# Fitting a nanobody to a LysR family regulator

The starting design is a nanobody that rests its CDR3 loop across helices of a LysR family transcriptional regulator from Enterobacteriaceae.

Target: MSAQDRQTLSLPSLRNLQAFIAVANALSIHQAAEQLNVTPSAVSHQIASLESWMGKKLFIRSGKGVQLTPTGEKYLREVSAAMSAIGRATDQIVKEKDNAVLRVHSSPTFGSSCL

Starting nanobody: QVQLVESGGGLVQAGGSLRLSCAASGRTSSLYAMGWFRQAQGKEREFVATIRLSGGSTYYTNSVKGRFTISRDDATNTVYLQMNSLKPEDTAIYYCAASEIDFFPGLIRPVLYDYWGQGTQVTVSS

This is the structural model for those sequences.
Amino acid sequence: MSAQDRQTLSLPSLRNLQAFIAVANALSIHQAAEQLNVTPSAVSHQIASLESWMGKKLFIRSGKGVQLTPTGEKYLREVSAAMSAIGRATDQIVKEKDNAVLRVHSSPTFGSSCL
Amino acid sequence: QVQLVESGGGLVQAGGSLRLSCAASGRTSSLYAMGWFRQAQGKEREFVATIRLSGGSTYYTNSVKGRFTISRDDATNTVYLQMNSLKPEDTAIYYCAASEIDFFPGLIRPVLYDYWGQGTQVTVSS
């Protein structure tokens, strides 16, 4: 894992956030690794890198597997809400008709009926 | 705000069935998912089932697959949990929950749900 996985401007890397969400939902490094199609050691490194970058522990590793800390539960909520908002914004743009763009592109002043 | 009201709990013998209902009222247009959690005495609240309100996709915890079915009535914003082949291990308080996050199917952690009902007791005797 390289330094380019760390984000500037108060954002962690997307790869590390994706690993965090996958582990938080599965409560298992191995299951998260399968879901992300990477190795378990890669997932473990991504989590450790995120925690180091934040200066906070998000998970507790115990004999019964992985559990979220209280900080990790708060972060899961906030990150999931942010990702949902991004998804909604993306869907709104994708669902917009390109009528205005097509009208400008294909119909200057005299060609508006070509739409 | 959203209010959730559960009904349908009770006492049933092993192998029996119950149907839980959860009616959502208030500002329900903000909801993307509804689901069920349960809490046995002395245990943490655990995920049972969730349904995405757009499209009707469902997701279940492994221990209830094939026995429980979550469904919804779009007209009334009511979600149901049909519980068949009940076992004593299913004994718990069942909570309806609703989420303003569209992050399906990853809505299996309680912290991802914004609204909760008061719970309804399900007791399965052997």

Numbering is sequential along each chain, with no antibody scheme. All structures and binding outcomes here are computed, and none has been tested by experiment.

In CDR3, Ile101 lies against target Arg77, Ser80 and Ala81, while Phe103 covers target Ile21, Ser80 and Met83. Between them, Asp102 makes a backbone hydrogen bond with target Ser84. Ile108 meets target Asn25, and both Arg109 and Leu112 lean on target Leu76. Salt bridges join Arg109 to target Glu73 and Asp114 to target Arg77. From CDR1, Tyr32 reaches target Arg88.

Each design is built from and compared with the reference, the best one up to that point, initially this nanobody.

## Phe103Asp + Val111Thr + Asp114Thr

Q: Is the target predicted to be bound less tightly after Phe103Asp + Val111Thr + Asp114Thr?

A: Yes, far less tightly, and no reliable pose emerges. Aspartate puts a charge where the ring covered greasy target Ile21 and Met83, and threonine at 114 cannot form a salt bridge with target Arg77. Val111 only grazed the target. The first two changes are the likelier culprits, but neither is isolated.

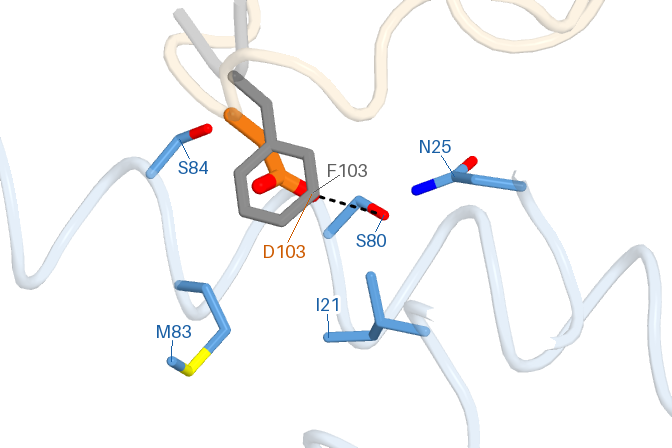
Phe103Asp near target Ile21, Ser80 and Met83, with the old side chain gray, the new one orange and target residues blue. The close-ups each come from a single predicted structure, whose polar contacts are dashed; only those that persist from model to model count as bonds in the text.

## Arg109Asp

Q: Consider Arg109Asp. Does it raise, lower or preserve predicted binding?

A: It lowers it sharply, leaving no trustworthy placement. Arginine pairs with target Glu73 and lays its long stem against target Leu76. Aspartate is short and negative, so it probably loses the reach while repelling the glutamate.

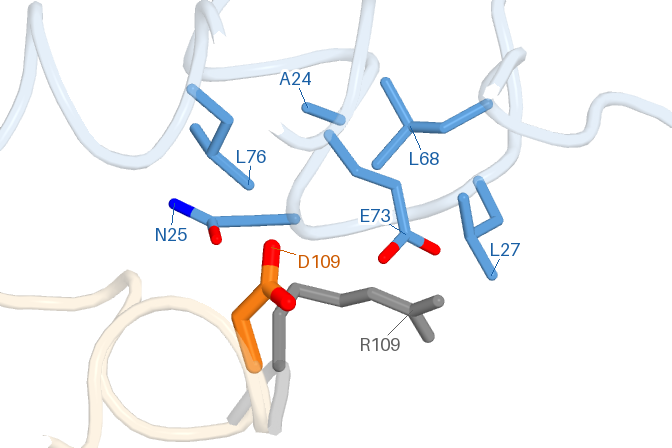
Arg109Asp laid onto the earlier pose, near target Glu73 and Leu76.

## Phe103Ile

Q: Is the Phe103Ile design expected to keep, gain or lose binding?

A: It is likely to gain. Isoleucine gives up target Ile21 but stays against Ser80 and Met83, and the binder's Arg109 picks up target Ala24. Perhaps a smaller hydrophobic side chain lets the loop settle differently. This design becomes the reference.

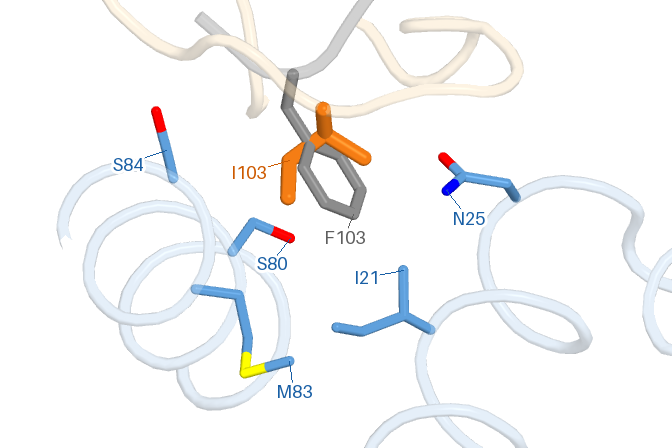
Phe103Ile beside target Ile21, Ser80 and Met83.

## Ser54Gly + Tyr113Trp + Asp114Ser

Q: Does the modelled Ser54Gly + Tyr113Trp + Asp114Ser design hold the target more tightly?

A: Seemingly not; its grip loosens. Position 54, in CDR2, has no lasting contact either way. The rest centers on target Arg77: Ser114 merely brushes it where aspartate formed a salt bridge, Trp113 loses tyrosine's faint touch, and Ile101 lets go too. The missing charge pair is a plausible cause.

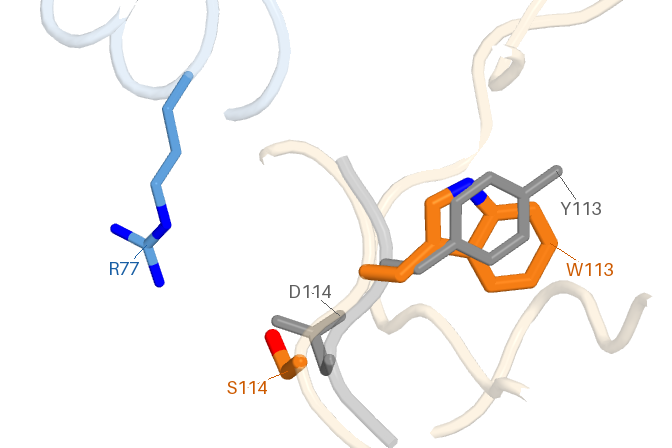
Asp114Ser and Tyr113Trp around target Arg77.

## Ile108Phe + Val111Ala

Q: Before we order Ile108Phe + Val111Ala, is it predicted to hurt binding?

A: Yes, binding suffers. The pose shifts, and position 108 leaves target Asn25 for Leu115, at the end of the target chain. Ala111 still skims target Glu73 and Arg77 but no longer Leu76. The ring may be too bulky for the original seat, though the smaller Ala111 could also contribute.

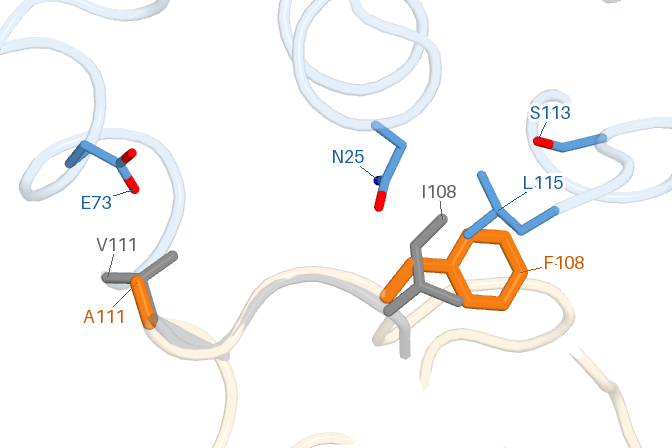
Ile108Phe and Val111Ala, with the old binder laid onto the new pose, near target Asn25, Glu73 and Leu115.

## Ile101Glu + Leu112Tyr

Q: Will the target be bound less tightly in the model after Ile101Glu + Leu112Tyr?

A: Yes, much less tightly, with no dependable pose. Ile101 fits against target Arg77, Ser80 and Ala81, while Leu112 touches target Leu76 and makes a backbone hydrogen bond with Arg77. Glutamate might look like a partner for that arginine, but burying a charge is costly, and tyrosine may crowd leucine's place.

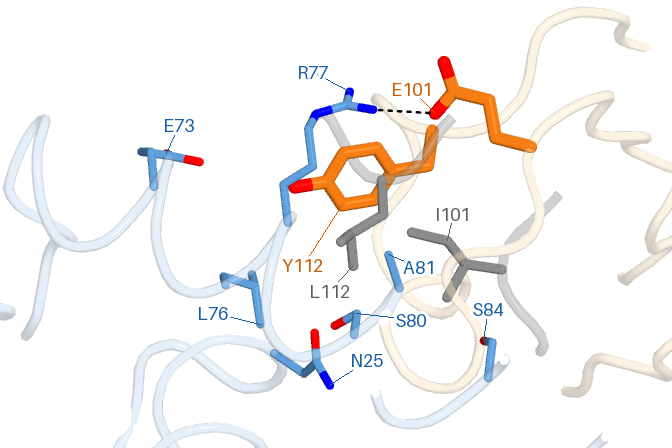
Leu112Tyr and Ile101Glu beside target Leu76, Arg77, Ser80 and Ala81.

## Tyr32Trp + Arg109Trp

Q: Take Tyr32Trp + Arg109Trp. Does predicted binding rise, fall or hold?

A: It rises. Trp32 stays against target Arg88, without tyrosine's hydrogen bond. In the reference, Arg109 lies along target Ala24, Asn25 and Leu76. Trp109 hydrogen-bonds to the backbone of Ala24 and spreads over target Leu27, Leu68, Glu73 and Leu76, and Ile108 now reaches Leu27 too. A broad ring should suit this leucine-rich patch, although this design cannot divide the credit. Both substitutions enter the reference.

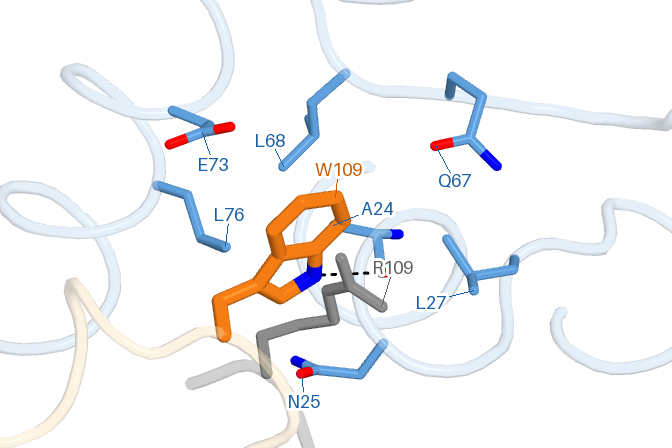
Arg109Trp among target Ala24, Leu27, Leu68, Glu73 and Leu76.

## Tyr59Leu + Ile108His

Q: Should we expect Tyr59Leu + Ile108His to keep, gain or lose binding?

A: It is likely to lose binding. Leu59, in CDR2, drops tyrosine's glancing contact with target Asn25. His108 keeps Asn25 but loses target Leu27, perhaps because a polar ring matches leucine poorly. The binder's Leu112 gains contact with target Arg77, evidently too little to compensate.

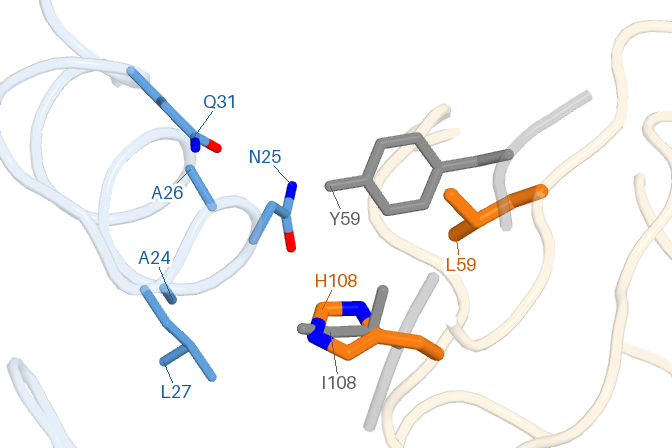
Ile108His and Tyr59Leu near target Asn25 and Leu27.

## Trp109Arg

Q: With Trp109Arg, is the nanobody predicted to hold on more tightly?

A: Seemingly not; the hold weakens. Arginine forms a salt bridge with target Glu73 and keeps Leu76, but surrenders Leu27, Leu68 and the hydrogen bond to Ala24. The binder's Ile108 also loses target Leu27, and Val111 loses target Arg77. This single reversal shows that tryptophan is favored in this loop, probably for its wider coverage.

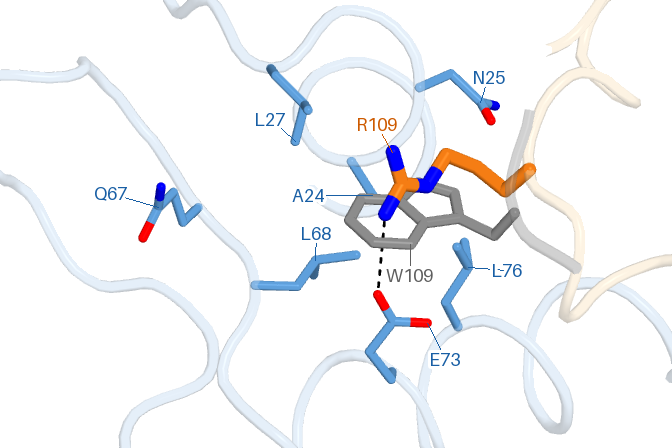
Trp109Arg among target Ala24, Leu27, Leu68, Glu73 and Leu76.

## Leu112Pro + Tyr113Glu

Q: Suppose we order Leu112Pro + Tyr113Glu. Do the predictions say it hurts binding?

A: Yes, badly, and the complex has no credible arrangement. Leu112 offers its side chain to target Leu76 and a backbone hydrogen bond to target Arg77. Proline lacks an amide hydrogen and constrains the chain, so it could spoil both. Tyr113 hardly meets Arg77, though glutamate there may share the blame.

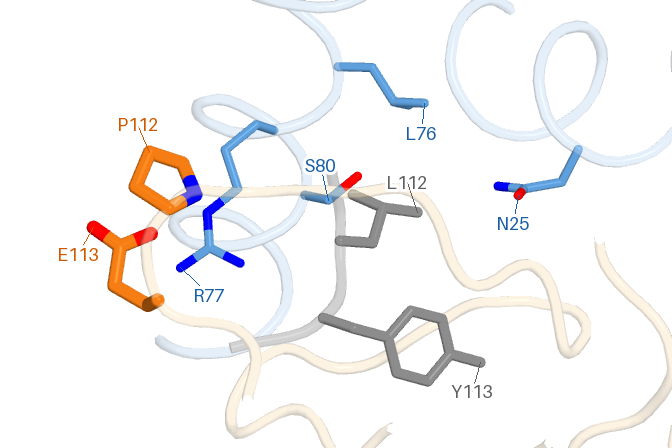
Leu112Pro and Tyr113Glu laid onto the earlier pose, near target Leu76 and Arg77.

## Trp32Glu + Asp114Trp

Q: Is the target expected to be bound less tightly after Trp32Glu + Asp114Trp?

A: Yes, by a wide margin. Despite its opposite charge, Glu32 only grazes target Arg88, which the ring lay against. Trp114 trades the salt bridge with target Arg77 for a faint touch. Ile101's contact and Leu112's backbone hydrogen bond with Arg77 also vanish, and a new backbone hydrogen bond between the binder's Glu100 and Arg88 does not rescue the design.

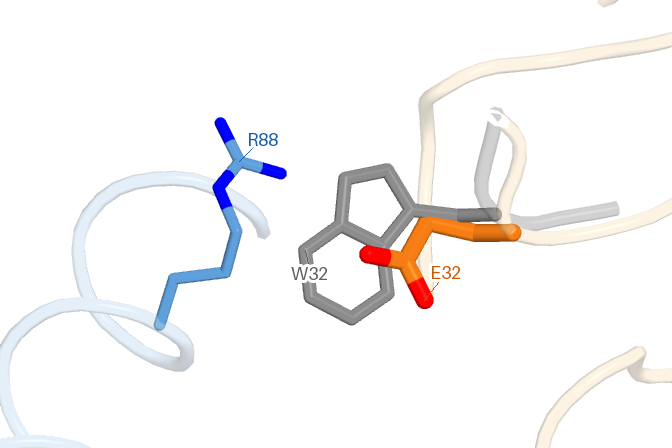
Trp32Glu beside target Arg88.

## Tyr59Leu + Ile103Met + Asp114Ser

Q: Consider Tyr59Leu + Ile103Met + Asp114Ser. Does it raise, lower or preserve computed binding?

A: It lowers it greatly, and no pose can be trusted. Flexible methionine replaces the isoleucine lying on target Ser80, Tyr59's light touch on target Asn25 is altered, and the charge facing target Arg77 is removed. Tyr59Leu and Asp114Ser have each appeared in weaker designs, so this says little about methionine itself.

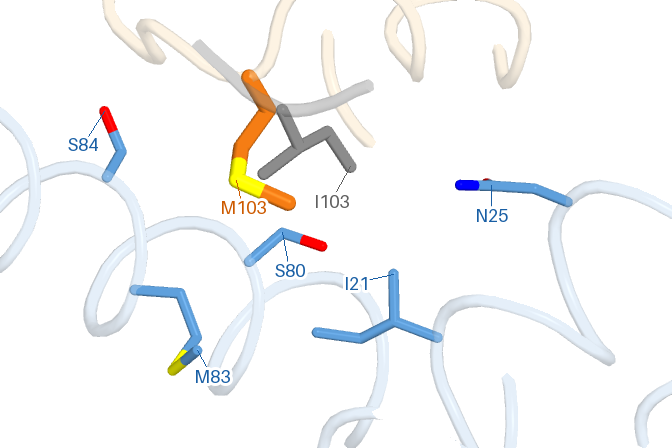
Ile103Met near target Ile21, Ser80 and Met83.

## Ile103Tyr + Ile108Ala + Trp109Arg

Q: Is Ile103Tyr + Ile108Ala + Trp109Arg expected to keep, gain or lose binding?

A: It is likely to gain. Position 103 exchanges target Ser80 for Ile21 and Met83. Ala108 lets go of target Leu27 but stays against Asn25 and adds a backbone hydrogen bond with it. Arg109 lacks tryptophan's Leu27 contact and hydrogen bond to Ala24, yet touches target Ala24, Leu68 and Leu76 and pairs with Glu73.

Since Trp109Arg alone weakened predicted binding, the gain appears to need one or both of its companions. Alanine may let the loop sit closer. All three substitutions pass into the reference.

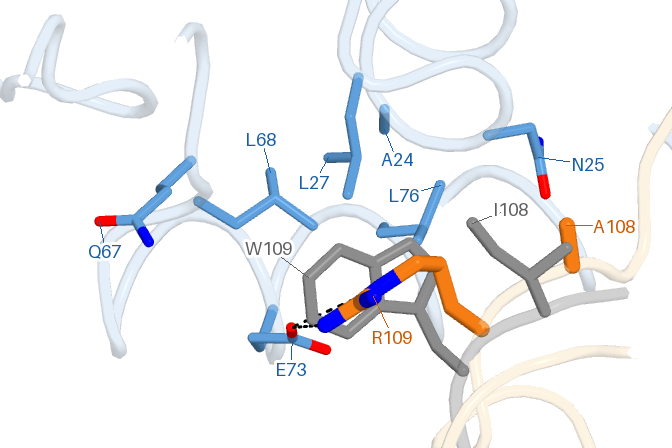
Trp109Arg and Ile108Ala near target Ala24, Asn25, Leu68, Glu73 and Leu76.

## Arg109Tyr

Q: Does the modelled Arg109Tyr design grip the target more tightly?

A: Seemingly not; it is far weaker and finds no convincing pose. Tyrosine cannot supply the salt bridge with target Glu73 and may not match arginine's fit along Ala24, Leu68 and Leu76. Tryptophan worked without a charge, but it is a different ring and had different neighbors. Being aromatic is apparently not enough.

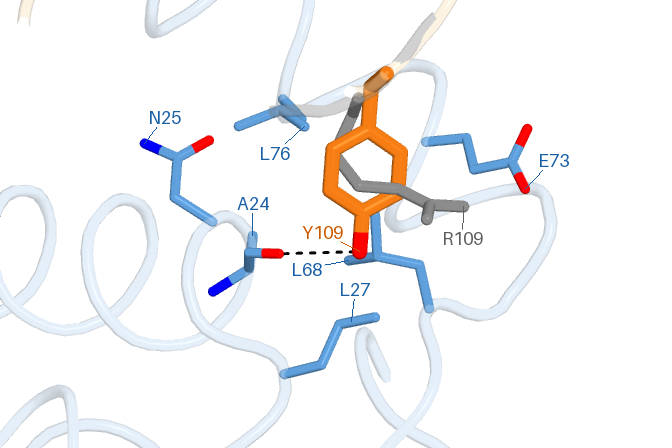
Arg109Tyr beside target Ala24, Leu68, Glu73 and Leu76.

## Tyr103Gln

Q: Before Tyr103Gln goes on the order sheet, is it predicted to hurt binding?

A: Yes, binding suffers. Glutamine keeps target Ile21 and adds hydrogen bonds to target Asn25 and Ser80, but loses Met83. Polar groups must shed water to make such bonds, so they probably repay less than the hydrophobic contact did.

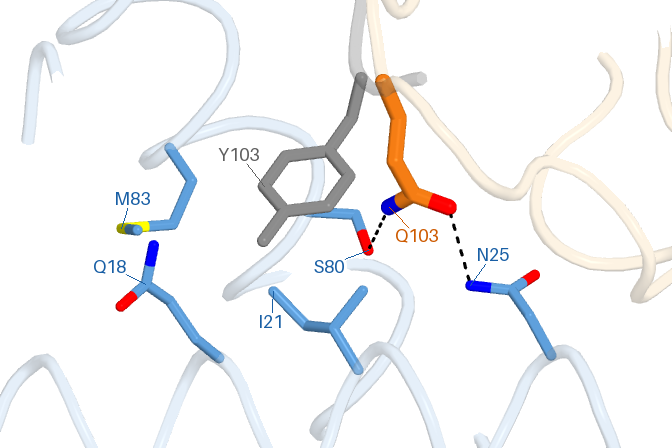
Tyr103Gln among target Ile21, Asn25, Ser80 and Met83.

## Tyr103Phe + Ala108Pro + Pro110Asp

Q: Will the target be bound less tightly in the model after Tyr103Phe + Ala108Pro + Pro110Asp?

A: Yes, far less tightly. Phe103 retains target Ile21 and Met83, and position 110 has no stable contact before or after. Pro108 still touches target Asn25, but its backbone hydrogen bond is gone, as is Leu107's. The binder's Pro105 also loses target Gln35, and Arg109 loses target Leu68. Moving a proline from 110 to 108 may reshape the loop, though no substitution is isolated.

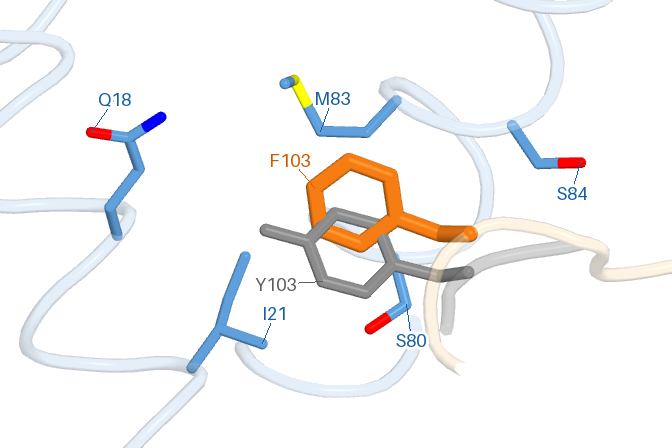
Tyr103Phe near target Ile21 and Met83.

## What this target wants

The best design overall comes from Ile103Tyr + Ile108Ala + Trp109Arg. It differs from the start by Tyr32Trp + Phe103Tyr + Ile108Ala and is predicted to bind far better, with a confidently modelled interface.

Final nanobody: QVQLVESGGGLVQAGGSLRLSCAASGRTSSLWAMGWFRQAQGKEREFVATIRLSGGSTYYTNSVKGRFTISRDDATNTVYLQMNSLKPEDTAIYYCAASEIDYFPGLARPVLYDYWGQGTQVTVSS

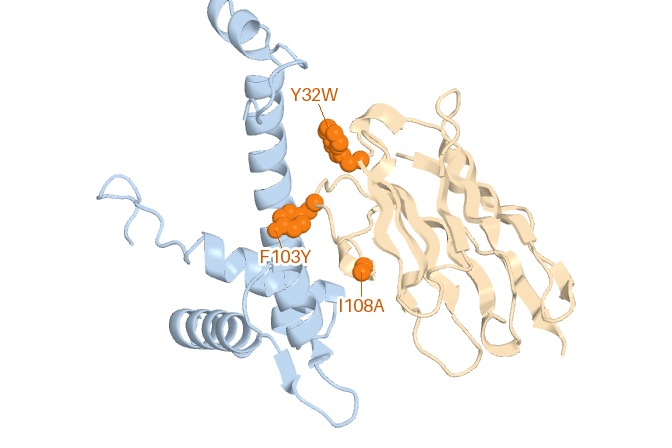
The final complex, with the target pale blue, the binder pale orange and side chains that differ from the start as orange spheres.

The predictions favor a CDR3 that combines hydrophobic contact with well-placed charges. Position 103 prefers a largely nonpolar side chain facing target Met83, with tyrosine also covering Ile21. Position 109 needs reach across the patch around target Leu76: tryptophan with Ile103 and Ile108, or arginine paired with target Glu73 in the final loop. Small Ala108 accompanies backbone hydrogen bonds from positions 107 and 108 to target Asn25.

Around target Arg77, the predictions favor keeping Asp114's salt bridge, the aliphatic Ile101 and Leu112, and the backbone hydrogen bonds of Val111 and Leu112. They also retain Asp102's backbone link to target Ser84 and a ring at 32 against target Arg88.

They disfavor aspartate or tyrosine at 109 and glutamine at 103. With less certainty, since these came in combinations, they argue against replacing Asp114, placing phenylalanine or histidine at 108, adding proline at 108 or 112, and putting acidic side chains at 32, 101 or 103.